# A helical minibinder against Psychrobacter UreE

The starting design was a 66-residue helical minibinder set against the urease accessory protein UreE from Psychrobacter. All structures here were computed, and calculation, not experiment, decided whether a change strengthened, weakened or maintained binding.

Target sequence: MKIYTQRLDKSDLNAVQQALIDSHKKAKNFLYLDFDTRQRSRFKAETQHQEAVGVDLPRTETIKNGSVLADNQGNLIQIMAAKQALIEVTADNSFDLMKGAYHLGNRHVPLMITPKALYFEPDHVLEAMLNQLRLRTQAVQAPFEPETGAYKGNHGGHSHGHDHSHRHGHSHD

Starting binder: MSEKEEKKKFIKKVIEELKKKINDPKAAEALEEIEAIIENNPDYYEEVDYISILEIAARAEILIAQ

This is the structural model for those sequences.
Amino acid sequence: MKIYTQRLDKSDLNAVQQALIDSHKKAKNFLYLDFDTRQRSRFKAETQHQEAVGVDLPRTETIKNGSVLADNQGNLIQIMAAKQALIEVTADNSFDLMKGAYHLGNRHVPLMITPKALYFEPDHVLEAMLNQLRLRTQAVQAPFEPETGAYKGNHGGHSHGHDHSHRHGHSHD
Amino acid sequence: MSEKEEKKKFIKKVIEELKKKINDPKAAEALEEIEAIIENNPDYYEEVDYISILEIAARAEILIAQ
Repeated sequence: MKIYTQRLDKSDLNAVQQALIDSHKKAKNFLYLDFDTRQRSRFKAETQHQEAVGVDLPRTETIKNGSVLADNQGNLIQIMAAKQALIEVTADNSFDLMKGAYHLGNRHVPLMITPKALYFEPDHVLEAMLNQLRLRTQAVQAPFEPETGAYKGNHGGHSHGHDHSHRHGHSHD
Repeated sequence: MSEKEEKKKFIKKVIEELKKKINDPKAAEALEEIEAIIENNPDYYEEVDYISILEIAARAEILIAQ
């Protein structure tokens, strides 16, 4: 079983490694992981060819959609977000969708935002709330890469901890 | 140049770089494996064989550098 212990930055790939990753992309040879698994530093997974692999990264490393991992023998694997059960939220207009995003964000829901829809992991209480706001909800299977939030930098926690955000100007205007 | 011709040219460069390091047993082993794939598969530029060649070369480069 291969054990991937290192995440590589794309700038650190040599020409052969880059060609290999490019060829795997064309062949769709990825390790597909759902969001919850990508948050873990140590786990076992199975490739689309039913090959068992291990991942054992430093806890400071984060697996994202497109991350490249290496083992100690120079083997590479690229991670892609797996399709998973999500709730798709739509509305007749963008203003109503923005209200949905506000209410989900206020409840600290991991949320994927697109121009036409919001996505979150299934929760019947949240779905009922959104339906009361006249938003449409539908179960879908899709890749999930939620917003990382404004605190992605070193001070990210304090950025979200600014309770001043619920006092920002539009609430006074 | 077609995509297959570009792959062929790139494999030639990969082989040439390994040959420069032929004194290292890891380079010699990799070349033997790559040449076997090419000999046994006239369409070695096809996705599976191309990937196998690149995997052998990438592993050899890492092991040589150790």

The binder's first and third helices lay against a target helix running from Ala15 to Lys26. From helix 1, Glu3 formed a salt bridge with target Lys26, and Phe10 covered Ala15, Val16 and Ala19. From helix 3, Ile51 rested on target Ser23 and His24, Leu54 on Ala19 and Leu20, and Glu55 on Leu20. Further along, Glu61 hydrogen-bonded to target Asn14 and leaned on Val16, while Ile62 reached Gly74 in a nearby strand.

Each variant was compared with the reference, meaning the best design up to that point.

## Helix 3 and the loop before it

Leucine in place of Arg59 was predicted to be strongly deleterious. This helix 3 arginine had only grazed target Gln73, yet the variant could not be placed on the target with confidence. So light a contact did not explain the loss, though a long polar side chain may suit that polar corner better than a hydrocarbon one.

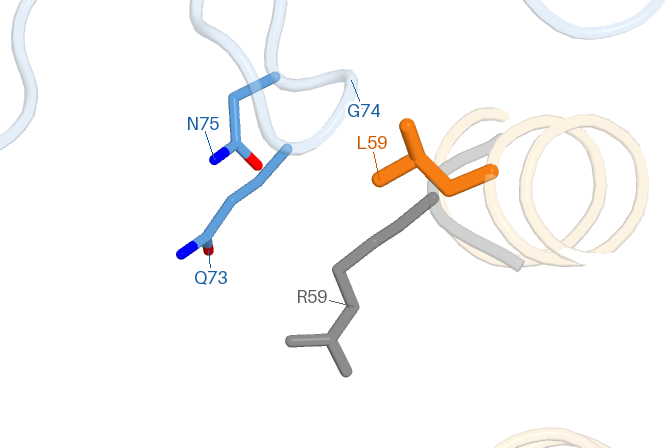
Leucine (orange) in place of Arg59 (gray), overlaid on the reference pose, with target Gln73, Gly74 and Asn75 in blue. Dashes in these pictures mark polar contacts in a single prediction; the description keeps to bonds found in a majority of the models.

With glycine in place of Tyr44, predicted affinity was essentially unchanged. Neither residue at this loop position made a lasting contact with the target, so the ring was apparently dispensable for the interface.

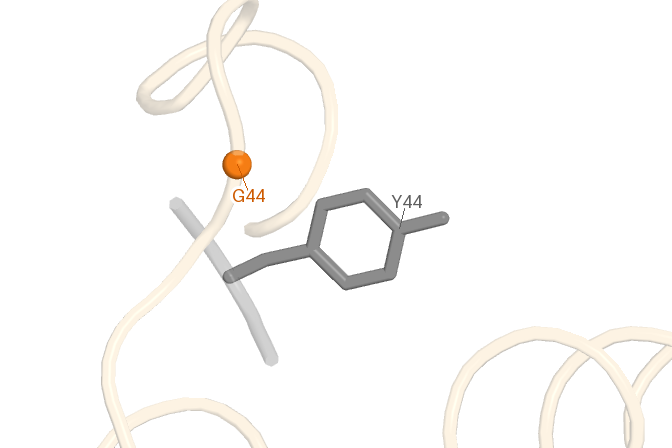
Glycine in place of Tyr44, with the old binder overlaid on the new pose and no target residue near enough to draw.

## Along the target helix

A variant with glutamine in place of Phe10 and phenylalanine in place of Tyr50 underperformed badly in silico. No reliable pose emerged. Phe10 had covered the nonpolar patch of target Ala15, Val16 and Ala19, whereas Tyr50 had only brushed Ser23. A polar amide over that patch was the likelier cause, but the two changes were not separated.

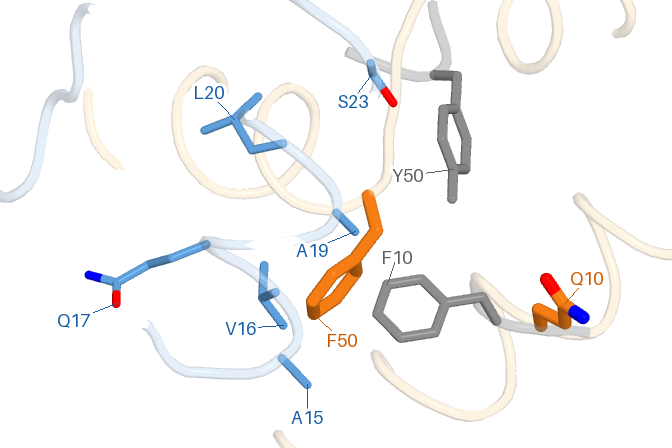
Glutamine in place of Phe10 and phenylalanine in place of Tyr50, overlaid on the reference pose near target Ala15, Val16, Ala19 and Ser23.

Alanine in place of Leu54 made predicted affinity fall sharply. The leucine had sat against target Ala19 and Leu20 in the middle of the interface. A methyl group probably could not fill that space, and the binding mode became uncertain.

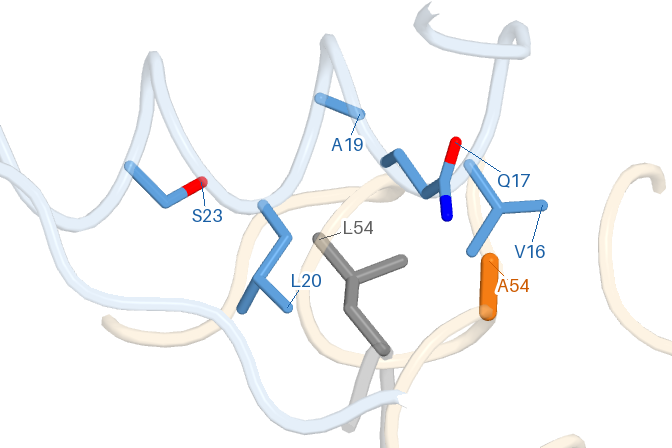
Alanine in place of Leu54, overlaid on the reference pose beside target Ala19 and Leu20.

Leucine in place of Ile51 was inferior by the score. Isoleucine had lain against both Ser23 and His24 of the target, while leucine kept Ser23 alone. As the two are isomers, the result pointed to shape: branching farther from the backbone seemed to fit less well.

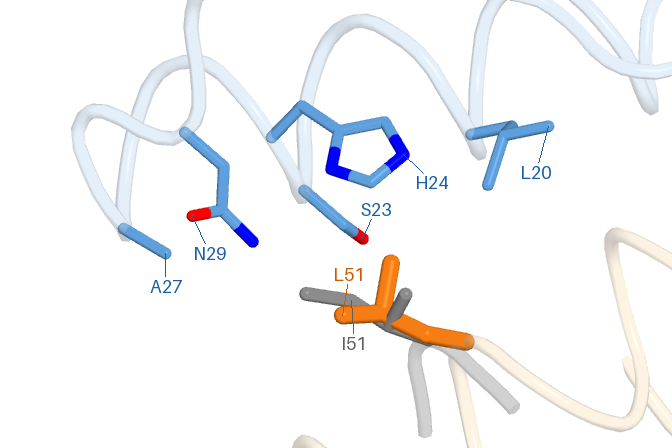
Leucine in place of Ile51, with target Leu20, Ser23 and His24.

Arginine in place of Glu47, together with valine in place of Ile51, was predicted to be deleterious. Glu47 had skimmed target Ser23, Lys26 and Ala27, but arginine held no contact, and the shorter valine only just reached Leu20, Ser23 and His24. Looser packing or a positive charge near Lys26 could have been responsible.

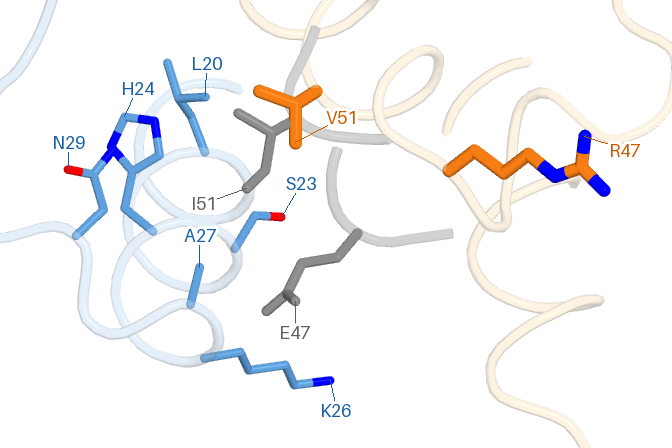
Arginine in place of Glu47 and valine in place of Ile51, with target Ser23, His24, Lys26 and Ala27.

Predicted affinity fell steeply with lysine in place of both Glu47 and Ala58. The complex had no dependable pose. Ala58 had been in light contact with target Val16, Gln17 and Leu20, where a long charged chain might be crowded, and Lys47 might have been repelled by target Lys26. Neither change could be singled out.

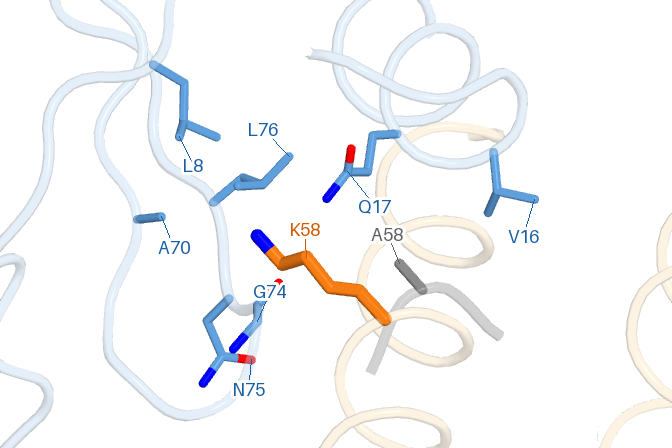
Lysine in place of Ala58, overlaid on the reference pose near target Val16, Gln17, Gly74 and Leu76.

Valine in place of Leu54 was far inferior by the score, and its position on the target was unresolved. Although hydrophobic, valine is shorter than leucine and less favorable in a helix. It probably fell short of target Ala19 and Leu20, as inferred for alanine.

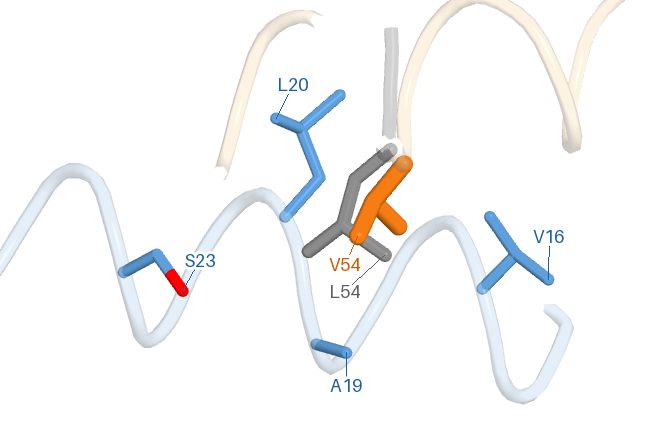
Valine in place of Leu54, overlaid on the reference pose with target Val16, Ala19, Leu20 and Ser23.

Tryptophan in place of Phe10 was predicted to be highly deleterious. The side chain remained aromatic, but the model no longer settled on an arrangement. The larger double ring may not have fitted the space that phenylalanine occupied over target Ala15, Val16 and Ala19.

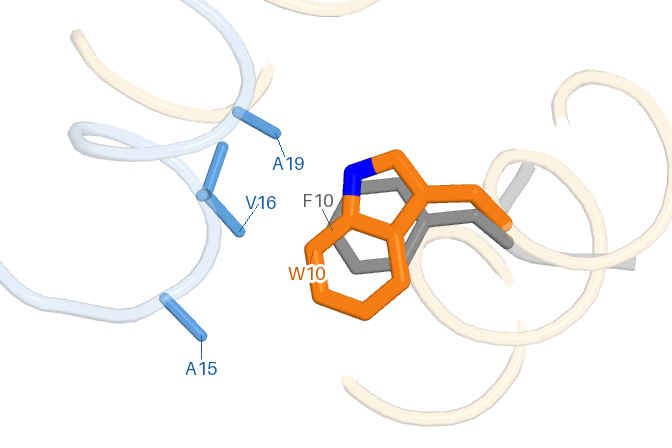
Tryptophan in place of Phe10, facing target Ala15, Val16 and Ala19.

## The length of helix 3

The variant with isoleucine in place of Glu61 underperformed by a wide margin in silico. Glutamate had hydrogen-bonded to target Asn14 and lain against Val16, and the variant gave no trustworthy pose. Isoleucine cannot make that bond, and its branch next to the backbone may have fitted poorly; this variant could not show which mattered.

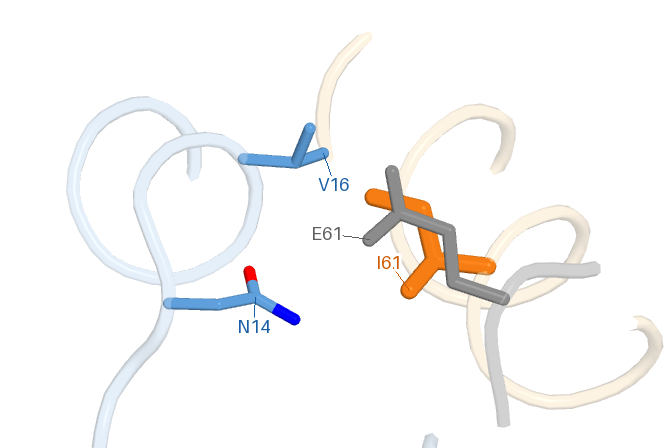
Isoleucine in place of Glu61, overlaid on the reference pose beside target Asn14 and Val16.

Histidine in place of Glu47 was predicted to be neutral. The faint contacts with target Ser23, Lys26 and Ala27 disappeared at no evident cost. Losing the glutamate was therefore unlikely to explain the earlier paired variants, although a full positive charge here remained untested on its own.

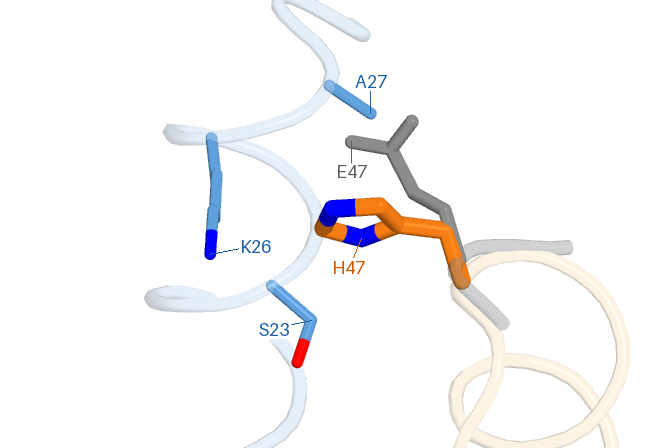
Histidine in place of Glu47, near target Ser23, Lys26 and Ala27.

With serine in place of Ala58, predicted affinity fell. Serine kept the light contacts with target Val16, Gln17 and Leu20 and also grazed Gly74 and Leu76, but it gained no hydrogen bond. An unpaired hydroxyl in a tight, largely nonpolar space is a plausible penalty, and such a space would also disfavor lysine.

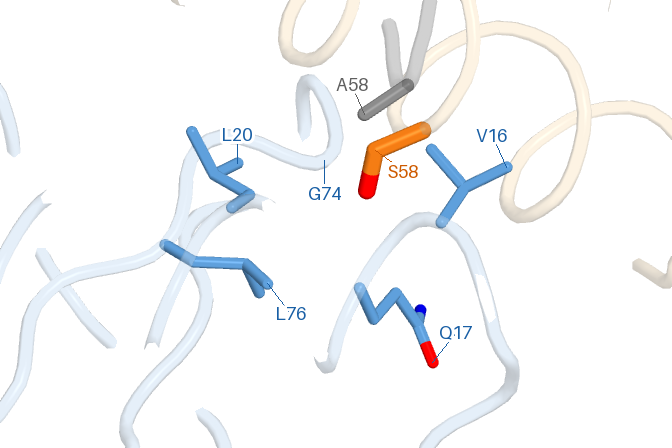
Serine in place of Ala58, among target Val16, Gln17, Leu20, Gly74 and Leu76.

Tryptophan in place of Leu54 proved much inferior by the score. No convincing pose remained, perhaps because the bulky ring could not fit against target Ala19 and Leu20. With smaller residues also disfavored, the site appeared to need a close match in size and shape.

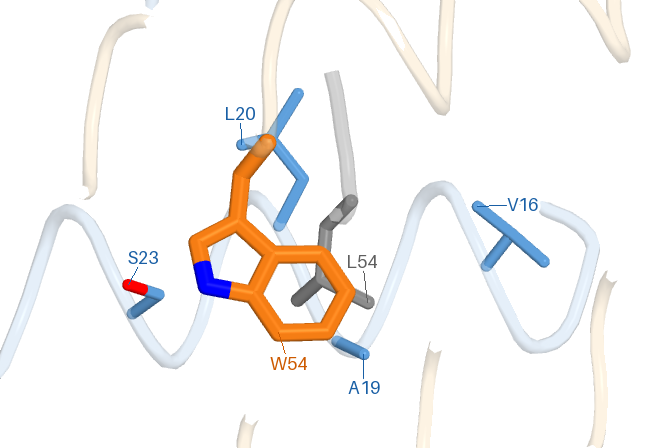
Tryptophan in place of Leu54, with target Val16, Ala19, Leu20 and Ser23.

Glutamate in place of Arg59 caused a large fall in predicted affinity. As with leucine, the binder's placement became doubtful. Polarity alone was thus not enough, suggesting that arginine's reach, charge or hydrogen-bond donors mattered more than its slight contact with target Gln73 implied.

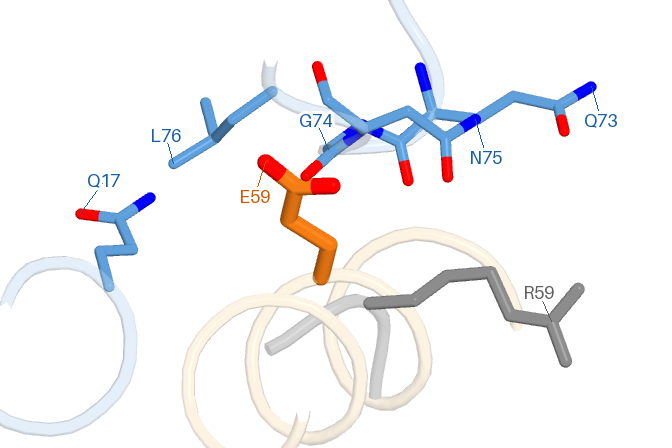
Glutamate in place of Arg59, overlaid on the reference pose near target Gln73, Gly74 and Asn75.

Threonine in place of Ile51 outperformed the reference in silico. Packing against target Ser23 and His24 gave way to a hydrogen bond with Ser23, and binder Glu47 gained one to the same serine. Threonine keeps the branch near the backbone that leucine lacks and adds a hydroxyl that valine lacks, which probably suited this polar stretch. The variant became the reference.

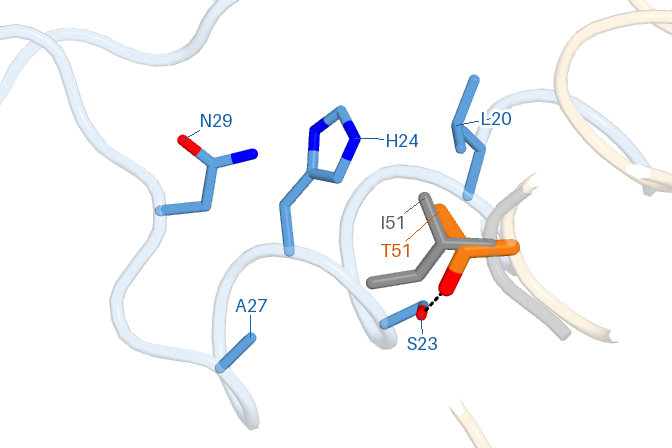
Threonine in place of Ile51, with target Leu20, Ser23 and His24.

On that background, leucine in place of Glu61 and phenylalanine in place of Ile62 were together predicted to be beneficial. Leu61 gave up the hydrogen bond to target Asn14 but stayed on Val16, which binder Val14 now also packed against. Phe62 extended the contact at target Gly74 to Gln73.

The Asn14 bond was evidently not essential in this setting. Leucine may have fitted the helix better than isoleucine had, or the broad ring at 62 may have offset a loss at 61. Credit could not be divided, and both changes were carried into the new reference.

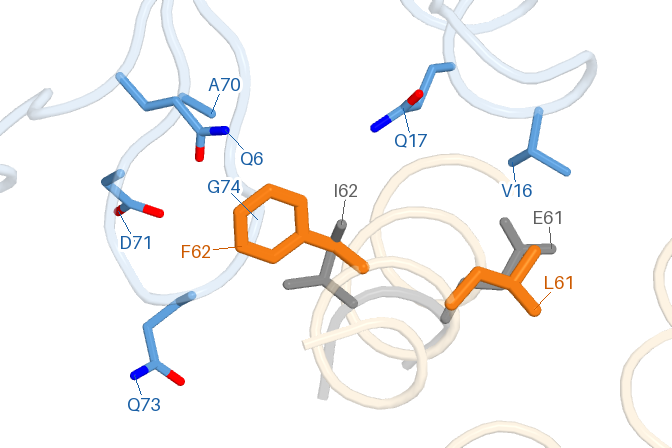
Leucine in place of Glu61 and phenylalanine in place of Ile62, with target Val16, Ala70, Gln73 and Gly74.

## Helix 2 and the central patch

Predicted affinity rose with valine in place of Ile38. Neither side chain at this helix 2 position held a contact with the target, so contacts did not explain the gain. An adjustment in the packing of the binder's own helices was one possibility. Val38 joined the reference.

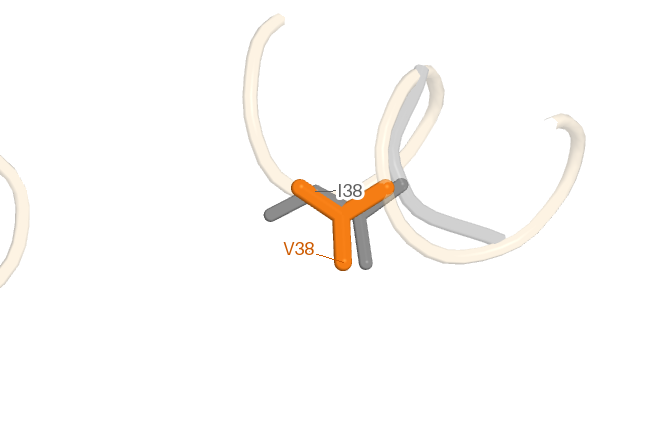
Valine in place of Ile38, with no target residue close enough to be shown.

Leucine in place of Phe10, combined with lysine in place of Leu54, underperformed severely in silico. Leu10 no longer covered target Ala15 and Val16 and only brushed Ala19. Lys54 still lay against Ala19 and Leu20 and added a hydrogen bond to Ser23, but Thr51 lost its own bond to that serine and Leu61 came off Val16. The new bond apparently could not repay these losses, though neither change was tested alone.

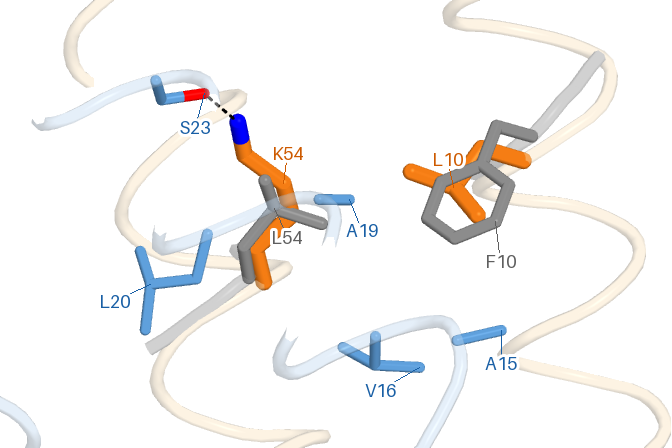
Leucine in place of Phe10 and lysine in place of Leu54, with target Ala15, Val16, Ala19, Leu20 and Ser23.

## The resulting interface

The best design carried Val38, Thr51, Leu61 and Phe62. It was far superior to the start by the score, and its interface was predicted with confidence.

Final binder: MSEKEEKKKFIKKVIEELKKKINDPKAAEALEEIEAIVENNPDYYEEVDYTSILEIAARALFLIAQ

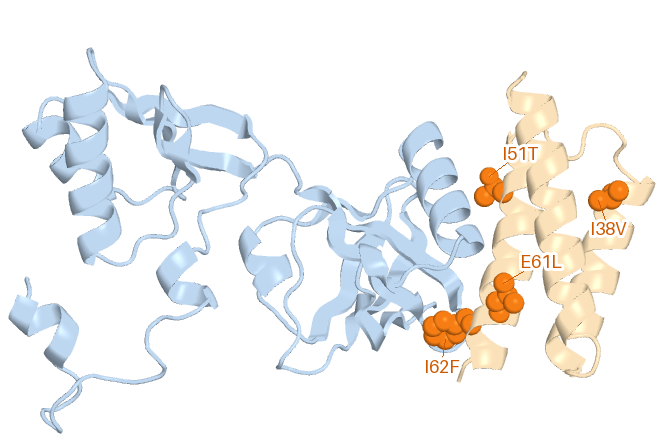
The final complex, with the target in pale blue, the binder in pale orange and side chains differing from the start as orange spheres.

The predictions favored closely fitted nonpolar side chains over the target's Ala15, Val16, Ala19 and Leu20. Phenylalanine at binder position 10 and leucine at 54 were preferred in every comparison, with Val14 and Leu61 adding cover on Val16 and Glu55 lying along Leu20. Small, nonpolar alanine was preferred at 58.

Toward one end of that helix, the models favored a short hydrogen-bonding residue, Thr51, opposite target Ser23. Binder Glu3 kept its salt bridge with Lys26, although binder Lys7 placed a like charge nearby, and neither was varied. At the target's strands and the loop between them, the favored design used a long donor and a broad ring. Arg59 lay against Gly74 and Asn75 and hydrogen-bonded to Asn75, Phe62 covered Ala70, Gln73 and Gly74, and Leu63 rested on Gln73. Away from the target, valine was preferred to isoleucine at 38, while glycine at 44 and histidine at 47 were tolerated.

The predictions argued against shrinking or enlarging Leu54, tryptophan at 10, a hydroxyl at 58, leucine at 51, isoleucine at 61, and leucine or glutamate at 59. On the weaker evidence of paired changes, they also disfavored a polar or smaller residue at 10 and lysine at 54 or 58.